Student: A tyrosine in a loop of the ElaA protein from Halolactibacillus lies against several side chains of a 77-residue minibinder. What holds the starting design to this target?

The target sequence is MFQVKRFNELTTDKLYQLLKLRVDVFVVEQNCPYPEIDGLDQDCLHLFTEEAGVITSYCRLIPPGVLYNEPSIGRILVHQNYREKALGRAIVSEAIRVTKEAFNRGDIKIHAQVYLDDFYTSFGFKPVSDEYLEDGILHVDRVLSEDVKKQ

The starting design is MINKNLKFEVRYRDETIERTLKQLSRLVNQLEYNFALFGEDMDISGMEFIVPDGASPEEKEEFAKLAARLEKIKEKQ

Computed backbone of the complex, before any changes:
Amino acid sequence: MFQVKRFNELTTDKLYQLLKLRVDVFVVEQNCPYPEIDGLDQDCLHLFTEEAGVITSYCRLIPPGVLYNEPSIGRILVHQNYREKALGRAIVSEAIRVTKEAFNRGDIKIHAQVYLDDFYTSFGFKPVSDEYLEDGILHVDRVLSEDVKKQ
Amino acid sequence: MINKNLKFEVRYRDETIERTLKQLSRLVNQLEYNFALFGEDMDISGMEFIVPDGASPEEKEEFAKLAARLEKIKEKQ
Repeated sequence: MFQVKRFNELTTDKLYQLLKLRVDVFVVEQNCPYPEIDGLDQDCLHLFTEEAGVITSYCRLIPPGVLYNEPSIGRILVHQNYREKALGRAIVSEAIRVTKEAFNRGDIKIHAQVYLDDFYTSFGFKPVSDEYLEDGILHVDRVLSEDVKKQ
Repeated sequence: MINKNLKFEVRYRDETIERTLKQLSRLVNQLEYNFALFGEDMDISGMEFIVPDGASPEEKEEFAKLAARLEKIKEKQ
């Protein structure tokens, strides 16, 4: 069951837990030192699942005008003990739905690894940039648009 | 499904082989993580490492270990 929280709706304990989980996954587990806590979180919605007080999956939803003109989705993670299922589709499906409703926009822009091209295409994301390297991995910007809410 | 080639070139002019190994190790860690999250939705079938000329026997062994980990992910697709 997904929950959506504004930054100021997070308790200090929950905020600590989600930031710790992000650092544990993206910096420690992946051995990738970078400033993972980047100053955008105060503006974001925080989308997560929880079991017995433990965050099991998470992403952040970035409002339009903060990273891009479009709203965006980032920091997609699953707690290491809950990775038995392909949860990436569930998180991204819910993130798309909530982002469109919360920000009243039909478009979403993401910064995506090229090796997930078929995955994001299956949701309707289309490439809008040339491929580029980030941390040695090819990326491309992609935009989701809906026919009913044309931009 | 048609697999698209991923262009992967992690080479820094004037970088040491040690820095290249660290960067490739980070890439393999990230691929292993993303495979755990996305599974068969990843397409890395065309990804291959380029071993720099002049690598020592020990460095070639390190590259081989990273390449084996990459191939293990590819086999799990």

Tutor: That tyrosine is target Y115, met by binder L6, L31, N34, M42 and I44. The binder's helix also sets F38 against target L116 and F119, while binder D41 pairs with target R89. Nothing here is measured: structures and outcomes alike are computed predictions.

Student: Binder F8 touches target G136, and F38 touches target G88, L116 and F119. Do F8L and F38L make a better binder?

Tutor: No, it is predicted to be no different, so the start remains the running best. L8 meets target L138, while L38 keeps target G88 and F119 but loses L116. Leucine may be hydrophobic enough to stand in for the rings.

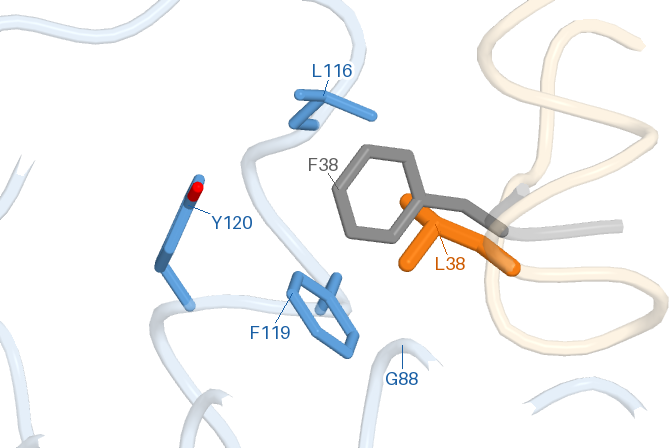
F38L beside target G88, L116, F119 and Y120, with the old side chain gray, the new one orange and target residues blue. Only one of the repeated predictions is pictured each time, with dashes for its possible hydrogen bonds; the text goes by what most predictions agree on, which may be fewer bonds.

Student: Binder K7, in a loop, grazes target L138. Does K7M improve binding?

Tutor: No, it is modelled as roughly neutral and is not kept. The methionine finds no lasting contact, suggesting that this side chain contributes little.

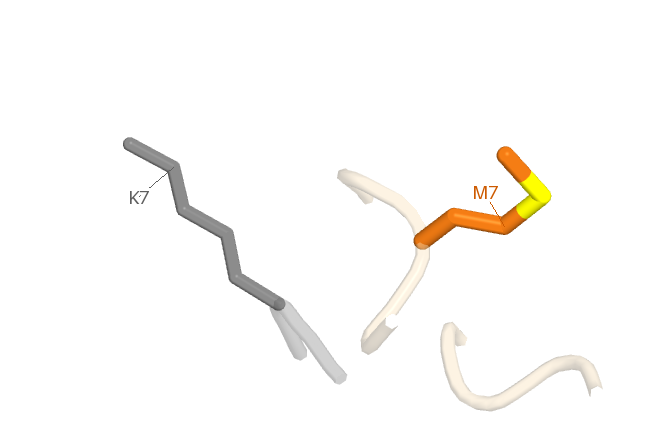
K7M, with the old binder laid onto the new pose and no target residue near enough to draw.

Student: Binder E15, on the second strand, has no stable contact, and helix residue L37 meets target I76, V78 and G88. How should the E15K, L37V variant rank against the running best?

Tutor: Far above it in predicted binding, so both changes carry forward. K15 forms a salt bridge with target E131, and V37 rests on target V78 and R83. Binder Y12 gains target Y115, R13 pairs with target D117, and I17 reaches target L138, though N34 leaves the tyrosine. Reversing the charge plausibly draws the strands in, but neither change is tested alone.

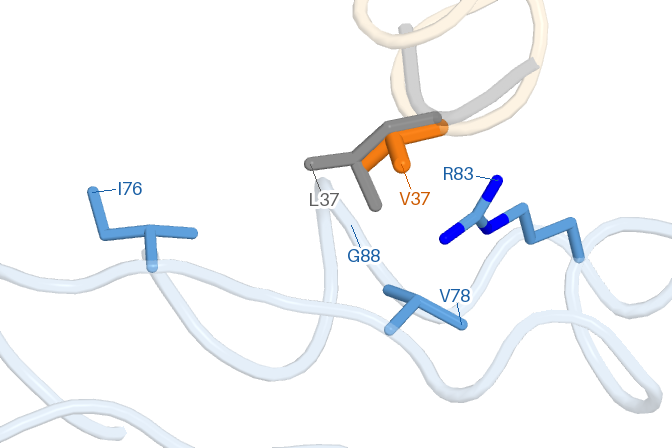
L37V beside target I76, V78, R83 and G88.

Student: Binder Y12 now touches target Y115. Y33 meets target V25, Q30 and R83 and hydrogen-bonds to the target's I76 backbone. Are Y12F and Y33F likely to make the binder stickier?

Tutor: No, it is expected to be far less sticky, and both tyrosines stay. The variant cannot be placed reliably on the target, so its contacts explain nothing. Each change removes only a hydroxyl, suggesting that at least one of those matters.

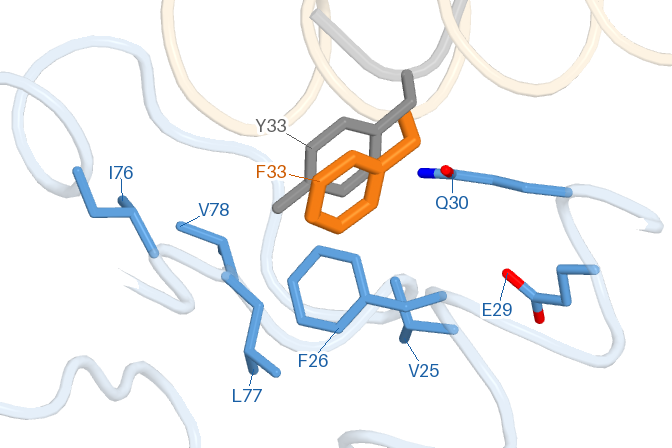
Y33F among target V25, F26, Q30, I76 and V78.

Student: The binder's Q30 touches target Q30 and I137 and hydrogen-bonds to target Q113, while loop residue M47 lies on target Y115. Do Q30T and M47V make a better binder?

Tutor: Yes, in the prediction they do, and this becomes the running best. T30 only brushes the same partners, and V47 stays on target Y115. Shorter side chains may fit more easily, but the contacts do not explain the gain.

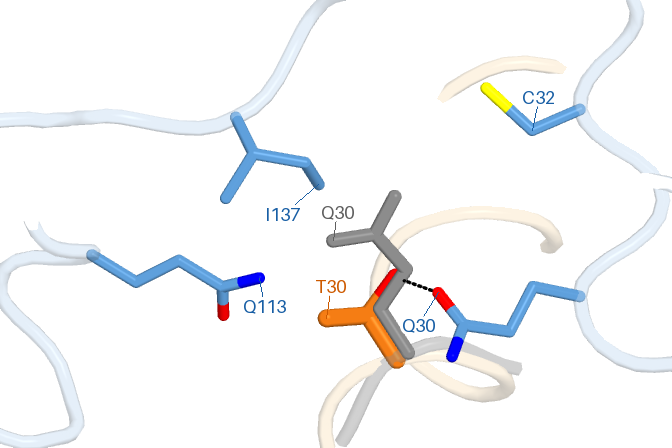
Binder Q30T beside target Q30, C32, Q113 and I137.

Student: Binder N29 hydrogen-bonds to the backbone of target Q30, and F38 now nestles among target I76, G88, L116 and F119. Do N29S and F38S improve binding?

Tutor: No, predicted binding is worse, so both are dropped. S29 touches target Q30 without the hydrogen bond, and S38 retains only target F119. Serine probably leaves the hydrophobic pocket underfilled, though either change could contribute.

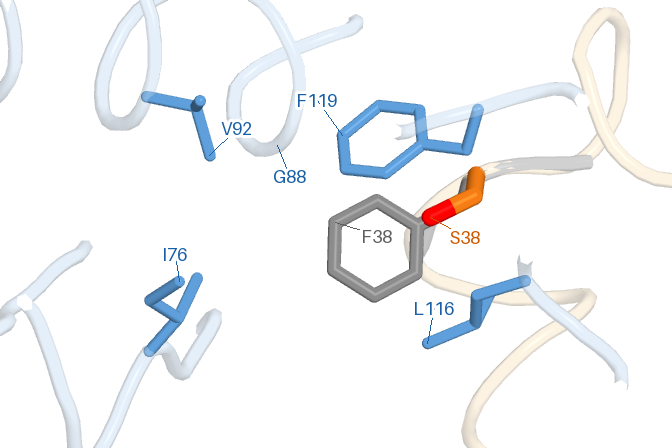
F38S beside target I76, G88, V92, L116 and F119.

Student: Binder F38 occupies that pocket, while D41 pairs with target R89 and bonds backbone to backbone with target F119. Where does the F38Q, D41S variant rank?

Tutor: Far below the running best in modelled binding, so it is set aside. Q38 keeps only target L116 and F119, and S41 retains the backbone bond but loses the salt bridge. A polar amide in a greasy pocket is a likely cost, perhaps compounded by the lost charge pair.

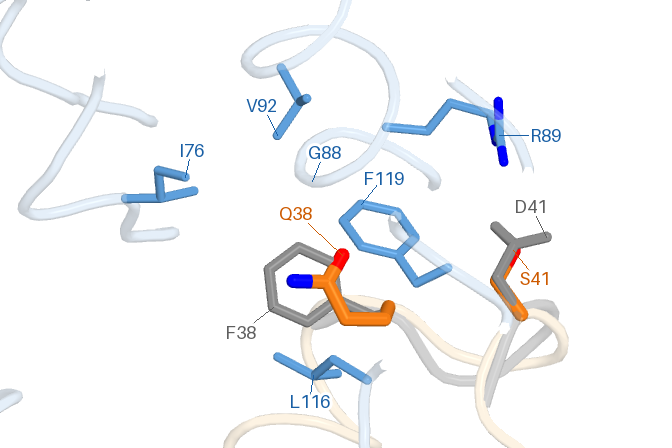
F38Q and D41S beside target I76, G88, R89, L116 and F119.

Student: Binder R26 hydrogen-bonds to the backbone of target N31, and D41 still pairs with target R89. Are R26V and D41Y likely to make it stickier?

Tutor: No, predicted binding is about unchanged, and neither is kept. V26 touches target C32, while Y41 lies against target R89, F119 and S122 with the backbone bond intact. The ring's broader contact may offset the missing salt bridge.

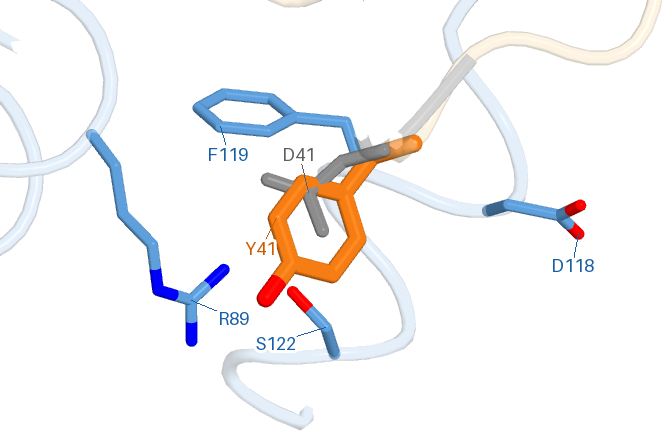
D41Y beside target R89, D118, F119 and S122.

Student: Binder R19, on the second strand, touches target L133 and hydrogen-bonds to the target's G136 backbone. T30 skims target Q30, Q113 and I137. Do R19E and T30Q make a better binder?

Tutor: No, a far worse one is predicted, and the running best stands. Binder Q30 settles against target Q30 and I137, but E19 holds nothing, Y12 leaves target V114 and Y115, and R13 loses its bridge to target D117. Glutamate may suit this acidic region poorly, although undoing Q30T could also hurt.

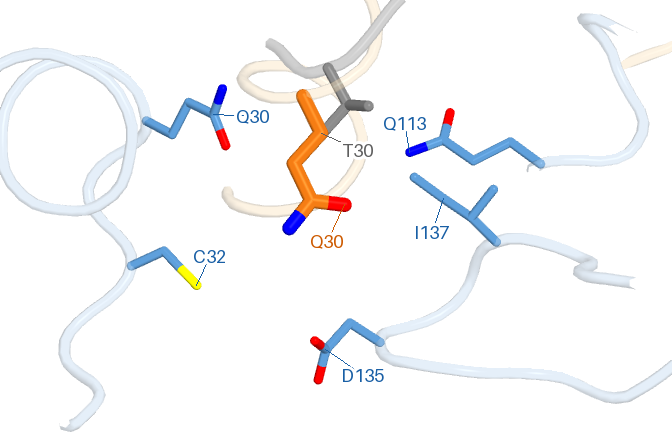
Binder T30Q beside target Q30, C32, Q113, D135 and I137.

Student: Binder R13, in the loop between the strands, forms salt bridges with target D117 and D118. Does R13Y improve binding?

Tutor: No, computed binding is much worse, so arginine stays. Y13 instead hydrogen-bonds to the backbone of target G136, while binder Y12 loses target V114 and Y115. The positive charge probably helps hold the strands in position.

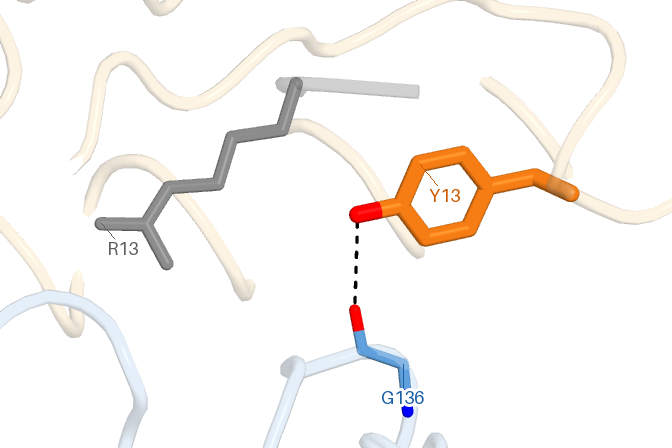
R13Y beside target G136, with the old binder laid onto the new pose.

Student: Binder A36, on the helix, touches target R83. How does A36E rank?

Tutor: Level with the running best in predicted binding, so alanine remains. E36 gains a salt bridge to target R83 but sits near target E29, so attraction and repulsion may cancel.

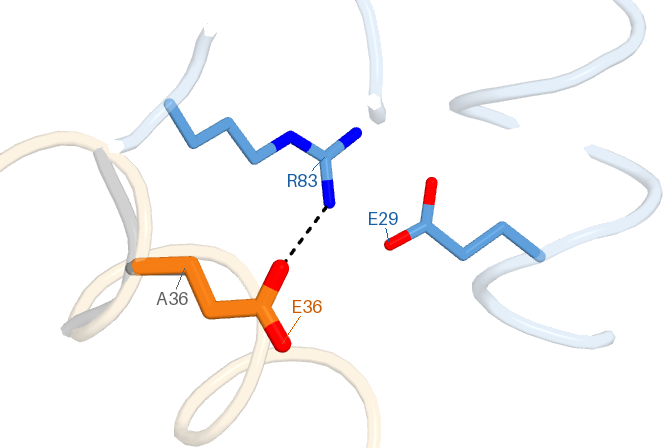
A36E beside target E29 and R83.

Student: Binder Y12, on the first strand, rests against target V114 and Y115. Is Y12F alone likely to make it stickier?

Tutor: No, the prediction is far less sticky, and tyrosine is retained. F12 has no lasting contact, binder R13 loses its bridge to target D117, and R19 leaves target L133 and G136. The hydroxyl seems important for seating the strands, though no hydrogen bond to the target explains why. This change might also account for the result when it is paired with Y33F.

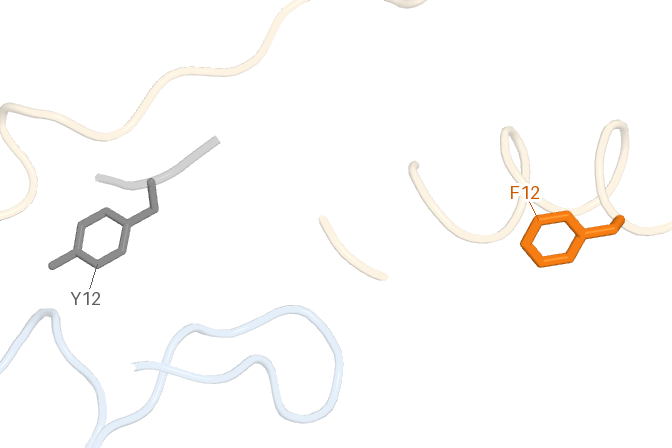
Y12F, with the old binder laid onto the new pose and no target residue within drawing range.

Student: Binder L31 touches target Y115, and Y33 still bonds to the target's I76 backbone. Do L31I and Y33W make a better binder?

Tutor: No, the modelled binder is much worse, and neither carries forward. I31 loses target Y115. W33 spreads over target V25, F26, Q30, L77 and R83 but lacks the hydrogen bond, and binder F38 loses target I76. The altered shapes may shift the helix, with the blame unresolved.

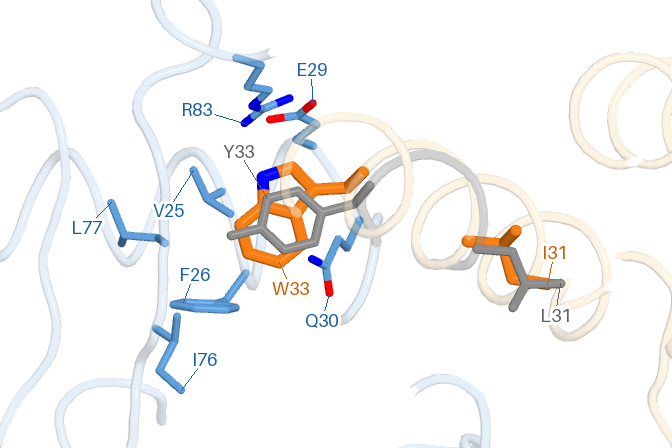
Y33W and L31I with target V25, F26, Q30, I76, L77 and R83.

Student: Binder R19 still touches target L133 and bonds to the target's G136 backbone. Does R19I improve binding?

Tutor: Yes, predicted binding improves, making this the running best. I19 lies on target G136 without the hydrogen bond, while binder K15, I17 and Q23 gain target L138, L133 and D135, respectively. Isoleucine favors strands and may let this one settle closer.

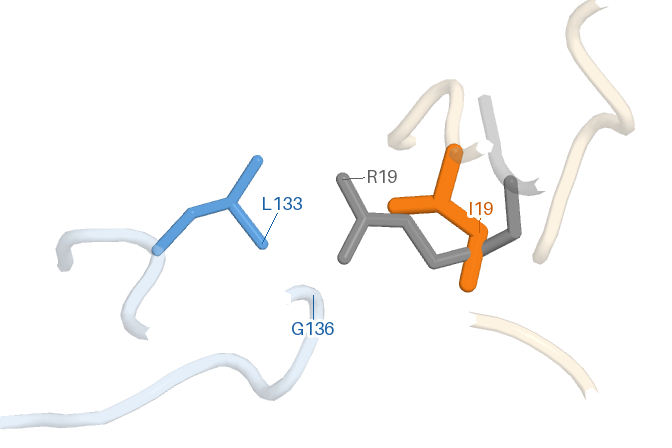
R19I beside target L133 and G136.

Student: Binder R13 pairs with target D117 and D118, and Y33 bonds to target I76. Where does the R13H, Y33W variant rank?

Tutor: Below the running best in computed binding, so it is dropped. H13 makes no stable contact, and W33 touches target L77 but again lacks the backbone bond. Mostly uncharged histidine probably replaces arginine poorly, though tryptophan may share the cost.

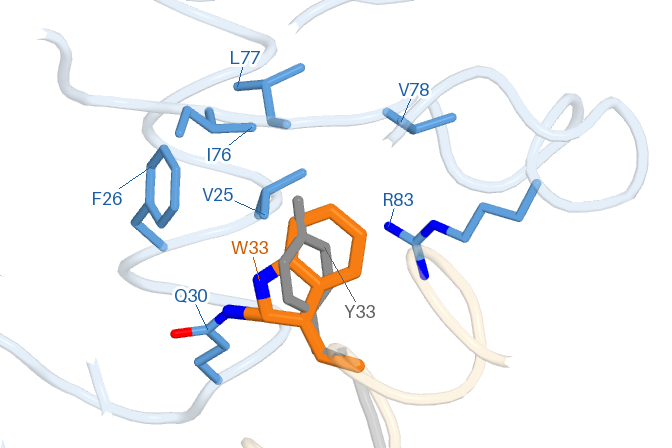
Y33W among target V25, Q30, I76, L77 and R83.

Student: Binder L27 touches target Y115, and F38 sits among target I76, G88, L116 and F119. Are L27M and F38E likely to make it stickier?

Tutor: No, it is predicted to be far less sticky, and neither is adopted. M27 preserves the tyrosine contact, but E38 keeps only target F119. A charge in the hydrophobic pocket is the likelier cause, although it is not isolated.

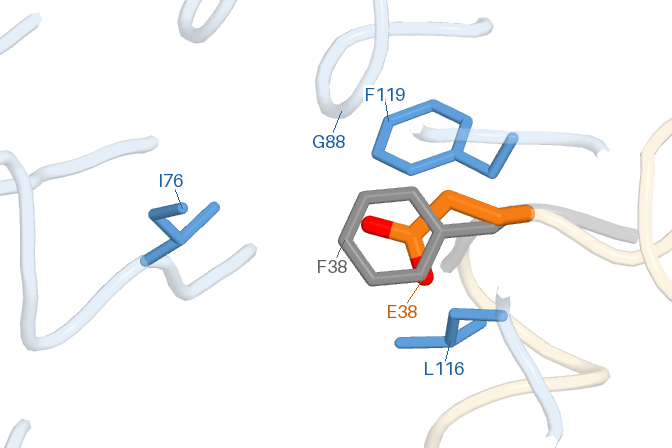
F38E beside target I76, G88, L116 and F119.

Student: Binder R26 now touches target C32 and I137 and pairs with target D135, while N29 bonds to the target's Q30 backbone. Do R26K and N29A make a better binder?

Tutor: No, the prediction is about the same, so the running best holds. K26 reproduces the arginine's contacts, and A29 touches target Q30 without the hydrogen bond. That bond looks dispensable, which points toward F38S in the earlier variant with N29S.

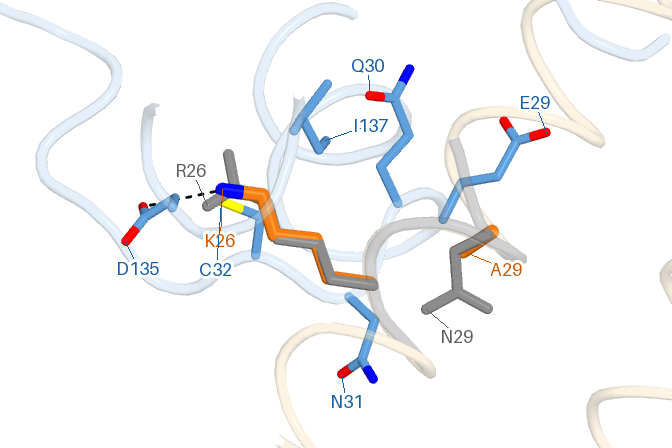
R26K and N29A beside target Q30, N31, C32, D135 and I137.

Student: Binder F38 fills its usual pocket, and loop residue E40 grazes target A86. Do F38W and E40R improve binding?

Tutor: No, they are computed to be roughly neutral and are not kept. W38 retains the pocket contacts and adds a hydrogen bond to the target's G88 backbone. R40 finds no regular partner, and binder R13 loses its bridge to target D117. The pocket apparently accepts a larger ring.

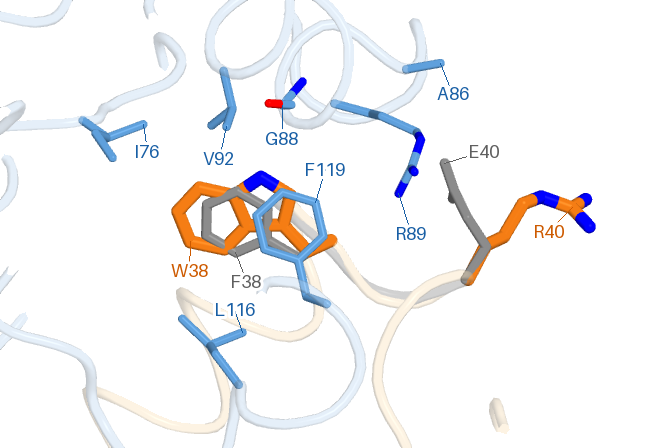
F38W and E40R beside target I76, A86, G88, L116 and F119.

Student: Which design is best overall?

Tutor: The one carrying E15K, R19I, Q30T, L37V and M47V. It is predicted to bind far better than the start, with a confidently modelled interface.

Its sequence is MINKNLKFEVRYRDKTIEITLKQLSRLVNTLEYNFAVFGEDMDISGVEFIVPDGASPEEKEEFAKLAARLEKIKEKQ

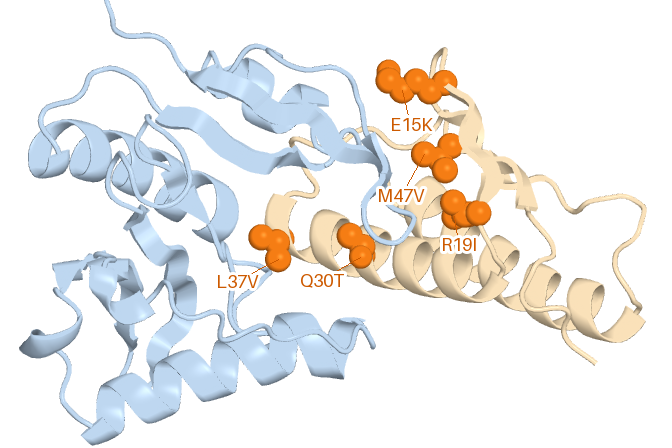
The final complex, with the target pale blue, the binder pale orange and side chains that differ from the start as orange spheres.

Student: What does this target want from a binder?

Tutor: The predictions favor a sizeable hydrophobic side chain at binder position 38, facing target I76, G88, L116 and F119. Leucine and tryptophan appear tolerated in place of phenylalanine, while variants with serine, glutamine or glutamate fall behind. Target Y115 is best covered by binder Y12, hydroxyl included, alongside nonpolar residues at 27, 31 and 47.

They also favor positive charges facing the target's acids: binder R13 at target D117 and D118, K15 at target E131, and arginine or lysine at 26 near target D135. Isoleucine suits binder position 19, and compact T30 and V37 belong to improved variants, though neither is tested alone. Binder Y33, bonded to the target's I76 backbone, is the safest choice there, although its replacements always come with another change.

The things to avoid, on these predictions, are a polar residue in the pocket, phenylalanine at binder position 12, loss of the charge at 13, and probably acidic residues at 15 and 19.